# Fitting a helical minibinder to RimM

How can a small protein cover greasy side chains when charged ones lie right beside them? This site on ribosome maturation factor RimM, from Chromatiales, mixes leucine, proline and aromatic residues with loops rich in aspartate. A binder must shield the nonpolar surface without leaving those carboxylates short of water or polar partners. Every structure and binding effect described here comes from computation, not measurement.

Target sequence, possibly a single domain: MTASTGPVDPVVIAQLGRPYGIKGWVWLQVFTRPVDNIKRYREVYLRDDRGQARPARIEKLTVHPKGVTAKFAGVEDRTAVEQLGRAEIVVGRDALPPTGPEEYYWRDLIGCEVVHVSGQTLGQVRDMLETGANDVLVVDGDRERLIPFLPDDVIRGVDLDARRIEVDWDPEF

Starting minibinder, 71 residues: QSFFERTEELIERLNERYGGRMTPRQRRQFEARVRIMALREGVEEVEREFEDEETFERMLAKIRASERRRQ

Structure prediction before any mutation:
């Protein structure tokens, strides 16, 4: 049970990275798909590494070729950004739009059981990695597996109610 | 140059060398596997491994075996 005060049913949509410049901008690791969907969220929460969430407002957000930066209300210089650390940007699930076909938020996938089409259990999704071309599931089982999130080619089904992902990917790769 | 950019340049070089021996679907599978290898081993090590054509042939054989199971 988290000790945080924050939205009901929180969903992480991004995580703060390093400061960008000296005027209070910060790099984001964005979890929304497509990445541009992050632009719709203005009233959010920042959740620290202790799980404590506080309201925050995104004033500006810029998508660059190399990534995404954001400017939060009241965060005006690099020192203030550094004080935020690697905080997570969270919203309540009710703030999310309905997902379209084959669109998933990364945080919805974390914790899902991964099963090979043969019935072999491969483990649970611990994390996601961004590669620029496709996302990669980090699956914890008898060993760590990296499984490309490629709908139809590799990902055969995602059942978020059952917390289960079916894959067609070599279990020994 | 970033890790991602180096990985994609490697994939371009491998496709120049081997791409004609794969269907479009096999190429997508091949590229996905190379990206995973680069994440684990680094771009330079993967490139060295693929200097040996047998590396490519073993990977393509696995991709083809997987395709047969889907049919």
């Amino acid at each position: 049970m988290t000790a945080s005060t924050g939205p009901v049913d929180p969903v992480v949509i991004a995580q703060l990275g390093r400061p960008y410049g000296i005027k209070g901008w910060v790099w984001l690791q964005v979890f929304t798909r497509p990445v541009d969907n992050i632009k719709r969220y203005r009233e959010v929460y920042l959740r620290d590494d202790r799980g404590q969430a506080r309201p925050a407002r995104i004033e500006k957000l810029t998508v660059h070729p190399k990534g995404v930066t954001a400017k939060f209300a009241g965060v005006e210089d690099r020192t203030a950004v550094e004080q935020l650390g690697r905080a997570e940007i969270v919203v309540g699930r009710d703030a999310l739009p309905p997902t379209g076909p084959e669109e998933y938020y990364w945080r919805d996938l974390i914790g899902c059981e991964v099963v090979h089409v043969s019935g072999q259990t491969l483990g649970q999704v611990r994390d996601m990695l961004e590669t620029g071309a496709n996302d990669v599931l980090v699956v914890d089982g008898d060993r760590e597996r990296l499984i490309p999130f490629l709908p139809d080619d590799v990902i055969r089904g995602v059942d978020l109610d059952a917390r289960r992902i079916e894959v067609d990917w070599d279990p020994e790769f | 140059q970033s890790f991602f950019e180096r990985t994609e340049e490697l994939i371009e070089r491998l496709n120049e060398r081997y791409g004609g021996r794969m269907t479009p679907r096999q190429r997508r599978q091949f590229e996905a596997r190379v990206r995973i290898m680069a994440l684990r081993e680094g771009v330079e090590e993967v490139e060295r491994e693929f200097e040996d054509e047998e590396t490519f042939e073993r990977m393509l054989a696995k991709i083809r075996a997987s395709e047969r199971r889907r049919q």

The binder meets the site mainly through helix 2. Each candidate is compared with the parent, the best design so far. Mutated residues always belong to the binder, and the residues they touch belong to the target.

## Candidate 1

R35F+M37L+R40H+R70E alters helices 2 and 4. In the parent, R35 lies against target A133, M37 against F173, and R40 hydrogen-bonds to the F173 backbone. R70 pairs with D168 and bonds to the D153 backbone, close to positively charged R156.

Predicted affinity falls. F35 reaches T131, L37 keeps F173, and H40 rests on L146. E70 forms a salt bridge with R156 but sits near D153 and D168, so charge repulsion may contribute to the loss.

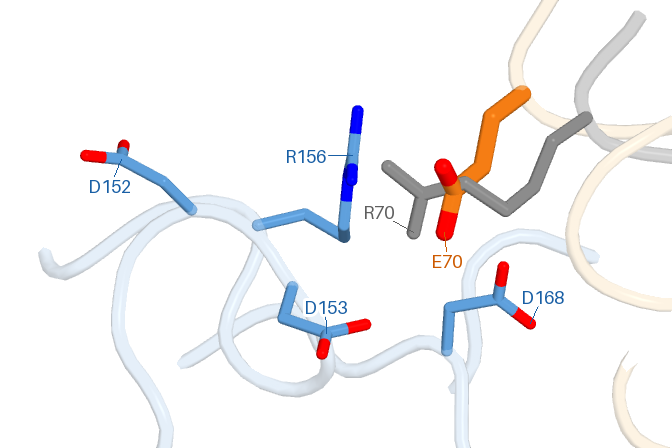
R70E near target D152, D153, R156 and D168, with the old side chain gray, the new one orange and target residues blue. Each close-up shows one of several predicted models, with close polar atoms joined by dashes; the text follows the consensus of the predictions, so the two can differ.

## Candidate 2

R28K+R33Q changes two arginines on helix 2. R28 forms a salt bridge with target D153, while R33 lies against W169 and F173.

The modelled interaction gets much weaker. K28 keeps the bridge and Q33 still meets both rings, although binder I36 loses F173. Arginine may suit these aromatics better in this pose, but the small contact changes hardly explain so large a drop.

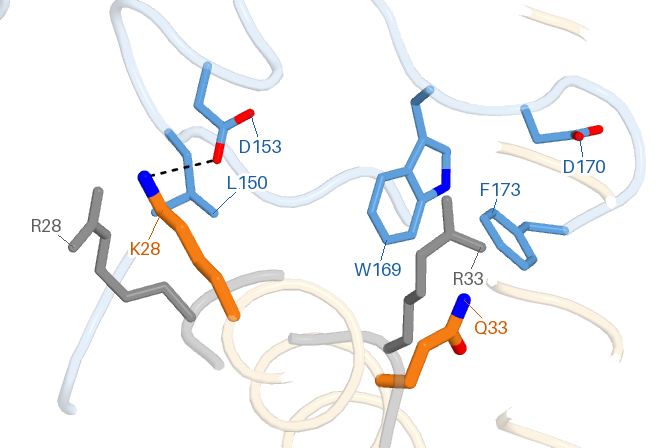
R33Q and R28K with target L150, D153, W169, D170 and F173.

## Candidate 3

R33E+R40F replaces the arginine on target W169 and F173 and the one bonded to the F173 backbone.

Predicted binding is sharply reduced, and no reliable pose emerges. Glutamate near acidic D170 and the loss of a hydrogen-bond donor at 40 are both plausible costs.

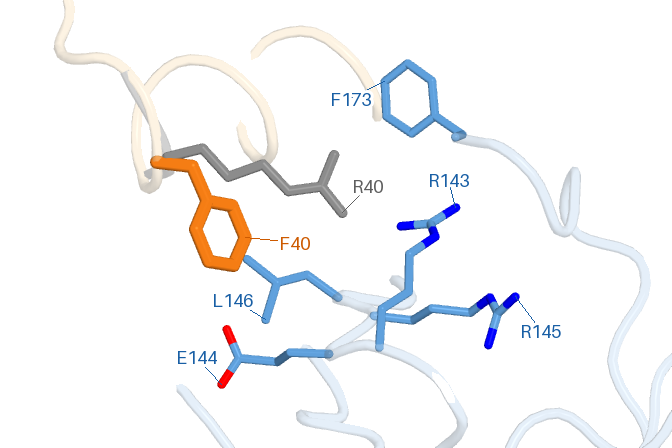
R40F, laid onto the parent's pose, beside target R143, E144, R145, L146 and F173.

## Candidate 4

R28K+Q29N shortens neighboring side chains on helix 2. R28 pairs with target D153, and Q29 only grazes D153, V154 and W169.

Predicted affinity rises, and this becomes the parent. N29 hydrogen-bonds to D153, while K28 merely brushes L150. Binder R25 gains a bond to the D152 backbone, K62 pairs with D170, and R69 takes over the D168 salt bridge from R70. The gain may come from this rearranged polar network. Since R28K is tolerated here, R33Q looks the likelier liability in candidate 2.

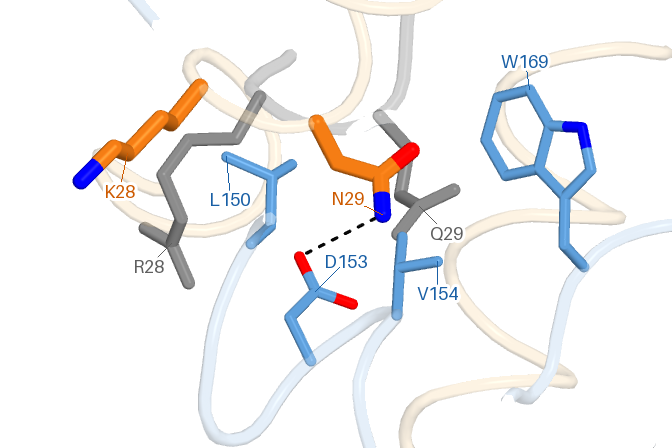
Q29N and R28K with target L150, D153, V154 and W169.

## Candidate 5

E51R+I63F reverses a charge on helix 3 and enlarges a side chain on helix 4. Neither original residue touches the target steadily.

The candidate is far inferior by the score. The replacements make no steady contact either, and binder R25 loses its bond to the D152 backbone. Disturbed packing between the binder's helices is possible, but the contacts leave the size of the loss unexplained.

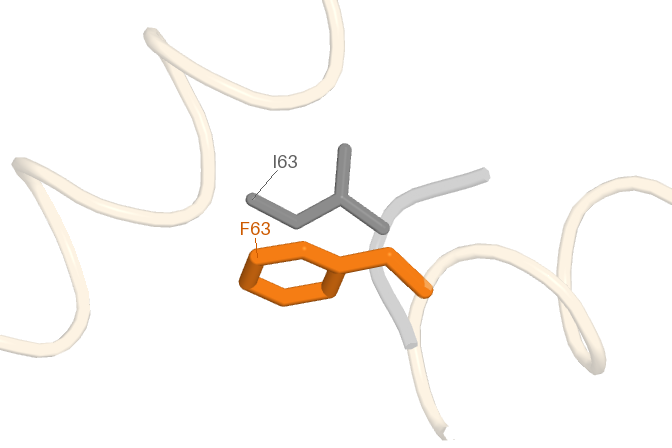
I63F, with no target residue close enough to be drawn.

## Candidate 6

R33Q+R40Q neutralizes two charges on helix 2. In this parent, R33 lies on target W169 and F173 and pairs with D170. R40 touches F173 and bonds to its backbone.

Predicted affinity decreases steeply, and the binder cannot be placed with confidence. Glutamine cannot form the D170 salt bridge, and this pose may depend on one or both arginines to hold the target's C-terminal loop.

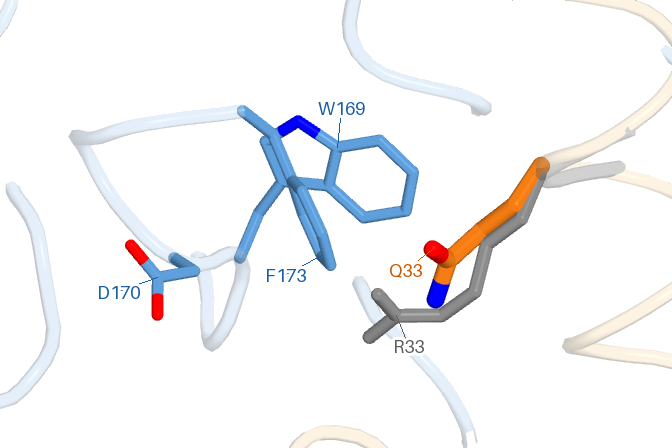
R33Q beside target W169, D170 and F173.

## Candidate 7

R33Y+R69N replaces the arginines that pair with target D170 and D168, respectively. R33 also contacts W169 and F173.

The modelled interaction gets weaker. Y33 meets both rings and bonds to the D170 backbone, but N69 has no steady partner. Binder K28 replaces N29 at D153, and A32 moves from P148 to W169. The new contacts apparently do not repay the salt bridges given up.

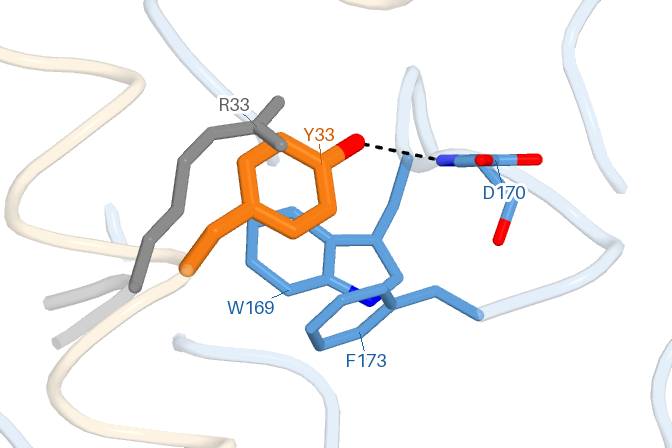
R33Y with target W169, D170 and F173.

## Candidate 8

R33Y+I36S changes residues a turn apart on helix 2. R33 contacts target W169, D170 and F173, while I36 sits among L146, P148, W169 and F173.

Predicted affinity drops a long way, leaving no dependable pose. R33Y costs less in candidate 7, which points toward I36S. A small polar serine probably cannot cover this hydrophobic patch.

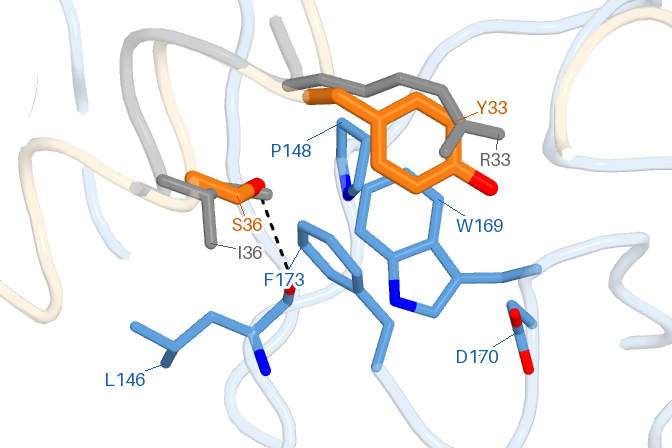
I36S and R33Y among target L146, P148, W169, D170 and F173.

## Candidate 9

K28T+R40W introduces a small branched side chain and a large ring on helix 2. K28 only skims target L150, and R40 contacts F173 with like-charged R143 nearby.

Predicted binding is essentially unchanged, so the parent stays. T28 rests on L150 and W40 on L146. Added packing and relief from R143 may offset the lost backbone bond, so arginine at 40 appears replaceable.

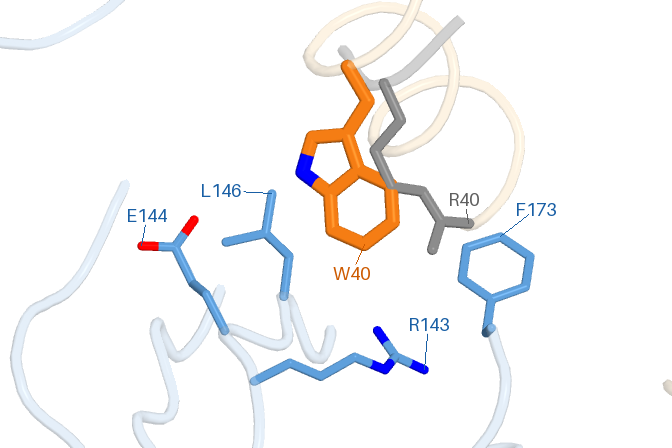
R40W near target R143, E144, L146 and F173.

## Candidate 10

N29L+R33Q+M59I+E67D spans helices 2 and 4. N29 bonds to target D153, and R33 contacts W169, F173 and D170. M59 and E67 have no steady target partners.

The modelled interaction gets stronger, and all four mutations carry forward. The pose shifts: L29 meets W169, Q33 lies on both aromatics, and I59 reaches F173, while D67 stays uninvolved. Binder R25 and K28 now pair with D153, though K62 loses its D170 bridge and I36 leaves F173.

R33Q, present in two large losses, is accommodated here. Perhaps the new hydrophobic contacts make arginine dispensable, but no single mutation can take the credit.

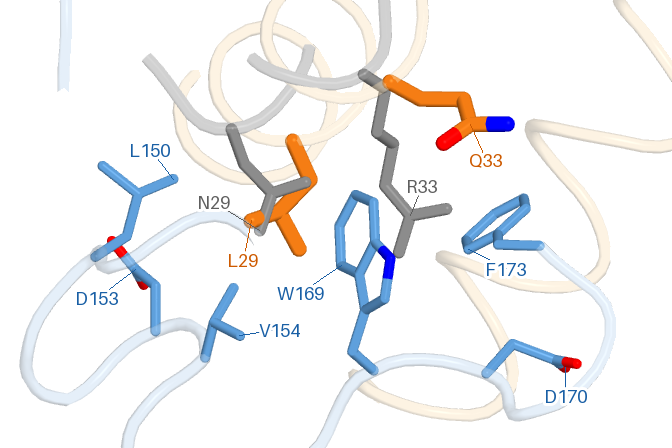
R33Q and N29L with target L150, D153, V154, W169, D170 and F173.

## Candidate 11

L29F+Q33M adds nonpolar surface on helix 2, where L29 touches target W169 and Q33 touches W169 and F173.

Predicted affinity holds about level, and neither mutation is kept. F29 extends to D153 and V154, M33 retains both rings, and binder I36 and M37 gain hydrophobic contacts. The cost of crowding a charged aspartate may cancel the extra packing.

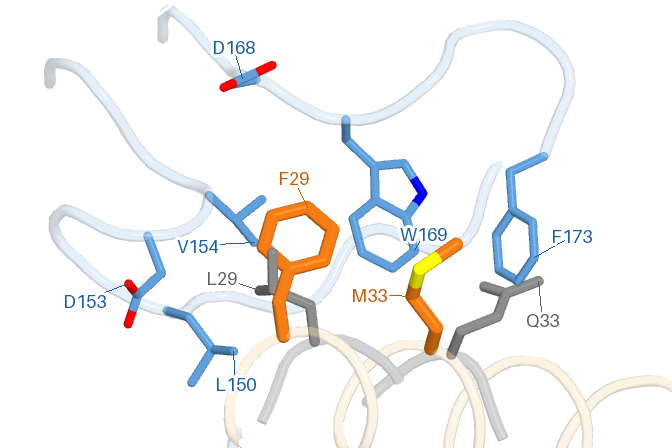
L29F and Q33M with target L150, D153, V154, D168, W169 and F173.

## Candidate 12

R35H+K62R+R69K+R70S changes four basic residues. R35 rests on target A133, and K62 on D170 and F173. R69 pairs with D168, and R70 with D152.

By the score, this candidate is inferior. H35 keeps A133, and R62 adds E172 and a salt bridge to D170. However, K69 has no steady contact, and S70 trades D152 for a hydrogen bond to D168. Losing the arginine bridges at the end of helix 4 probably outweighs the gains.

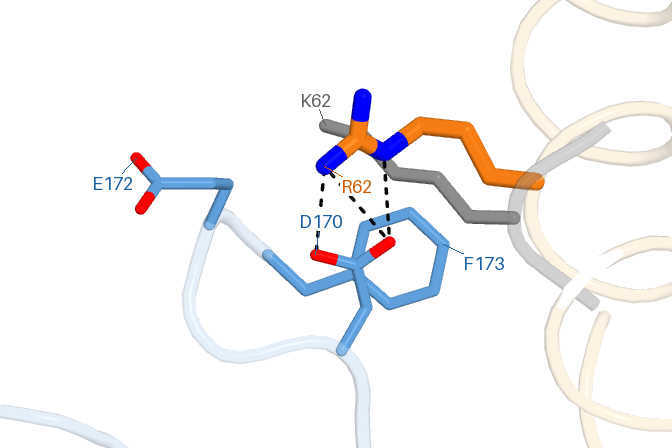
K62R beside target D170, E172 and F173.

## Candidate 13

F4Y+I36V adds a hydroxyl on helix 1 and trims a methyl group on helix 2. F4 touches target T131, while I36 contacts L146, I147, P148 and W169.

Predicted affinity increases, making this the parent. Y4 lies against G132, and V36 keeps L146 and P148. Binder L29 leaves W169, and R40 releases E144 and L146. Tyrosine may suit the exposed loop, but the thinner set of contacts offers no clear explanation.

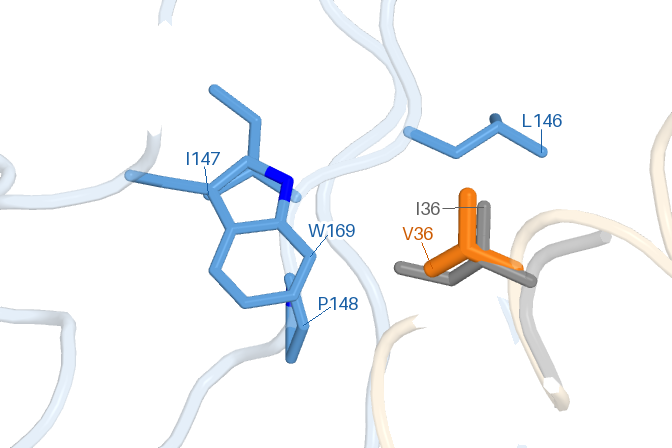
I36V with target L146, I147, P148 and W169.

## Candidate 14

V36I+L39Y enlarges two side chains on helix 2. V36 sits on target L146 and P148, and L39 on T131 and L146.

The modelled interaction is about as strong as before, and the parent stands. I36 keeps the same partners, and Y39 exchanges T131 for L129. Both residues still cover L146, which may matter more than their exact size.

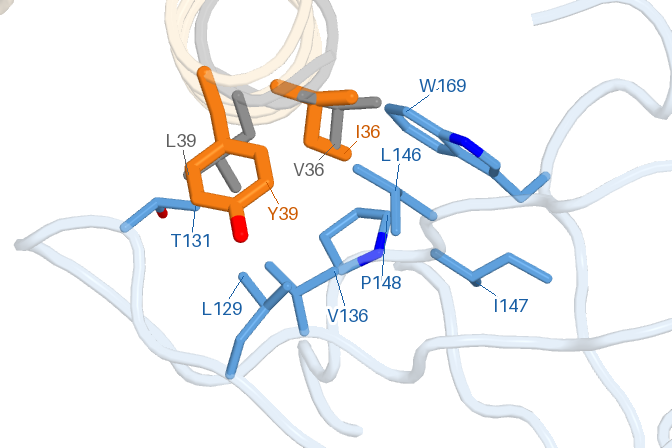
V36I and L39Y among target L129, T131, V136, L146, I147, P148 and W169.

## Candidate 15

Q33R+V36P+I59V+K62F alters helices 2 and 4. Q33 touches target W169 and F173, V36 touches L146 and P148, and I59 touches F173. K62 lies on F173 and pairs with D170 and E172.

Predicted binding is greatly reduced. R33 and V59 keep their aromatic partners, but P36 loses P148, and F62 sits against the carboxylates without balancing their charge. Proline also lacks the backbone NH that a helix needs. Distortion of helix 2 and the missing salt bridges are both likely costs.

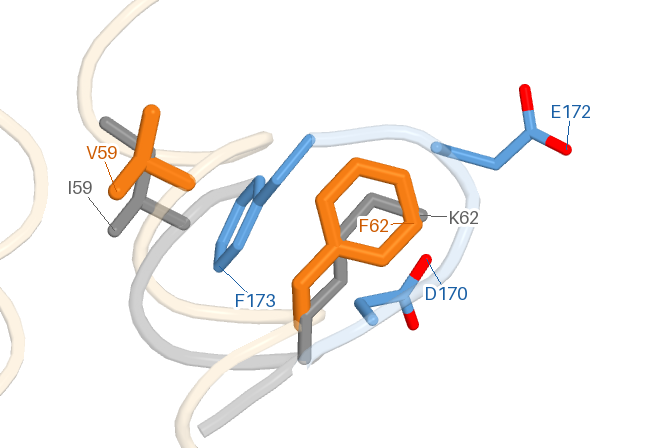
K62F and I59V beside target D170, E172 and F173.

## Candidate 16

N15L+V36I changes N15 on helix 1, which has no steady target contact, and V36, which lies on L146 and P148.

Predicted affinity stays much the same, and the parent is retained. L15 remains uninvolved, while I36 adds I147 and W169. Together with candidate 14, this suggests that valine and isoleucine serve about equally, and that F4Y may account for the gain in candidate 13.

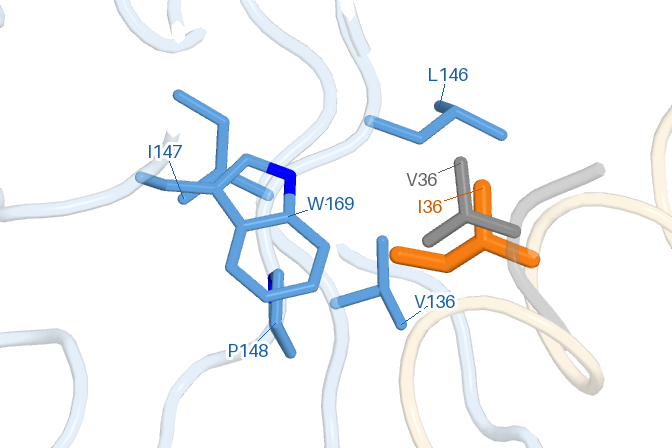
V36I with target V136, L146, I147, P148 and W169.

## Candidate 17

Q33V+S66H replaces Q33, which lies on target W169 and F173, and helix 4 residue S66, which hydrogen-bonds to D168.

Predicted affinity falls. V33 keeps both rings, and H66 bonds to the backbones of D153 and D168. However, binder I59 loses F173, and R25 loses its D153 backbone bond. The larger histidine or the branched valine may nudge the helices out of place.

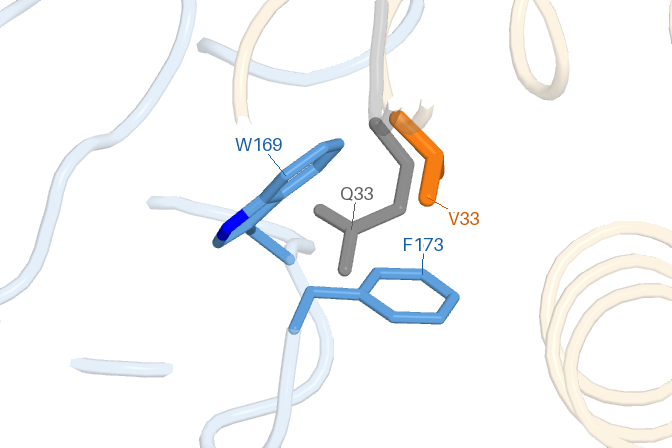
Q33V beside target W169 and F173.

## What the predictions favor

Candidate 13 is the best design overall, with a confidently modelled interface and far stronger predicted binding than the start. It carries F4Y+R28K+Q29L+R33Q+I36V+M59I+E67D.

Final sequence: QSFYERTEELIERLNERYGGRMTPRQRKLFEAQVRVMALREGVEEVEREFEDEETFERILAKIRASDRRRQ

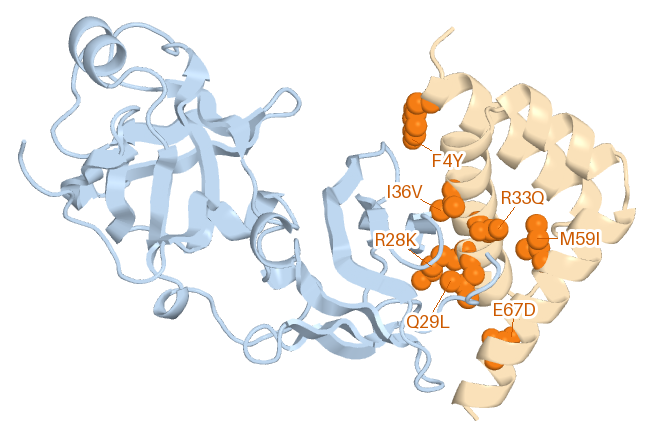
The final complex, with the target pale blue, the binder pale orange and side chains that differ from the start as orange spheres.

The predictions favor a hydrophobic center on helix 2. Binder A32, V36 and L39 cover target P148 and L146, with valine or isoleucine suiting position 36 and leucine or tyrosine position 39. Binder I59 and I63 add nonpolar contact with F173. Position 33 lies on W169 and F173, and its preference depends on context: arginine in the early pose, glutamine or methionine after the shift. At the edge, binder Y4 and R35 meet the loop at G132 and A133.

Around this center, the models favor positive charges facing the acidic loops. Binder R25 and K28 pair with D153, K62 with D170 and E172, R69 with D168, and R70 with D152, while the small S66 hydrogen-bonds to D168.

Changes to avoid, though seen only in combinations, are serine or proline at 36, acidic residues at 33 or 70, and removal of the helix 4 salt bridges. Extra contacts alone do not reliably raise predicted affinity.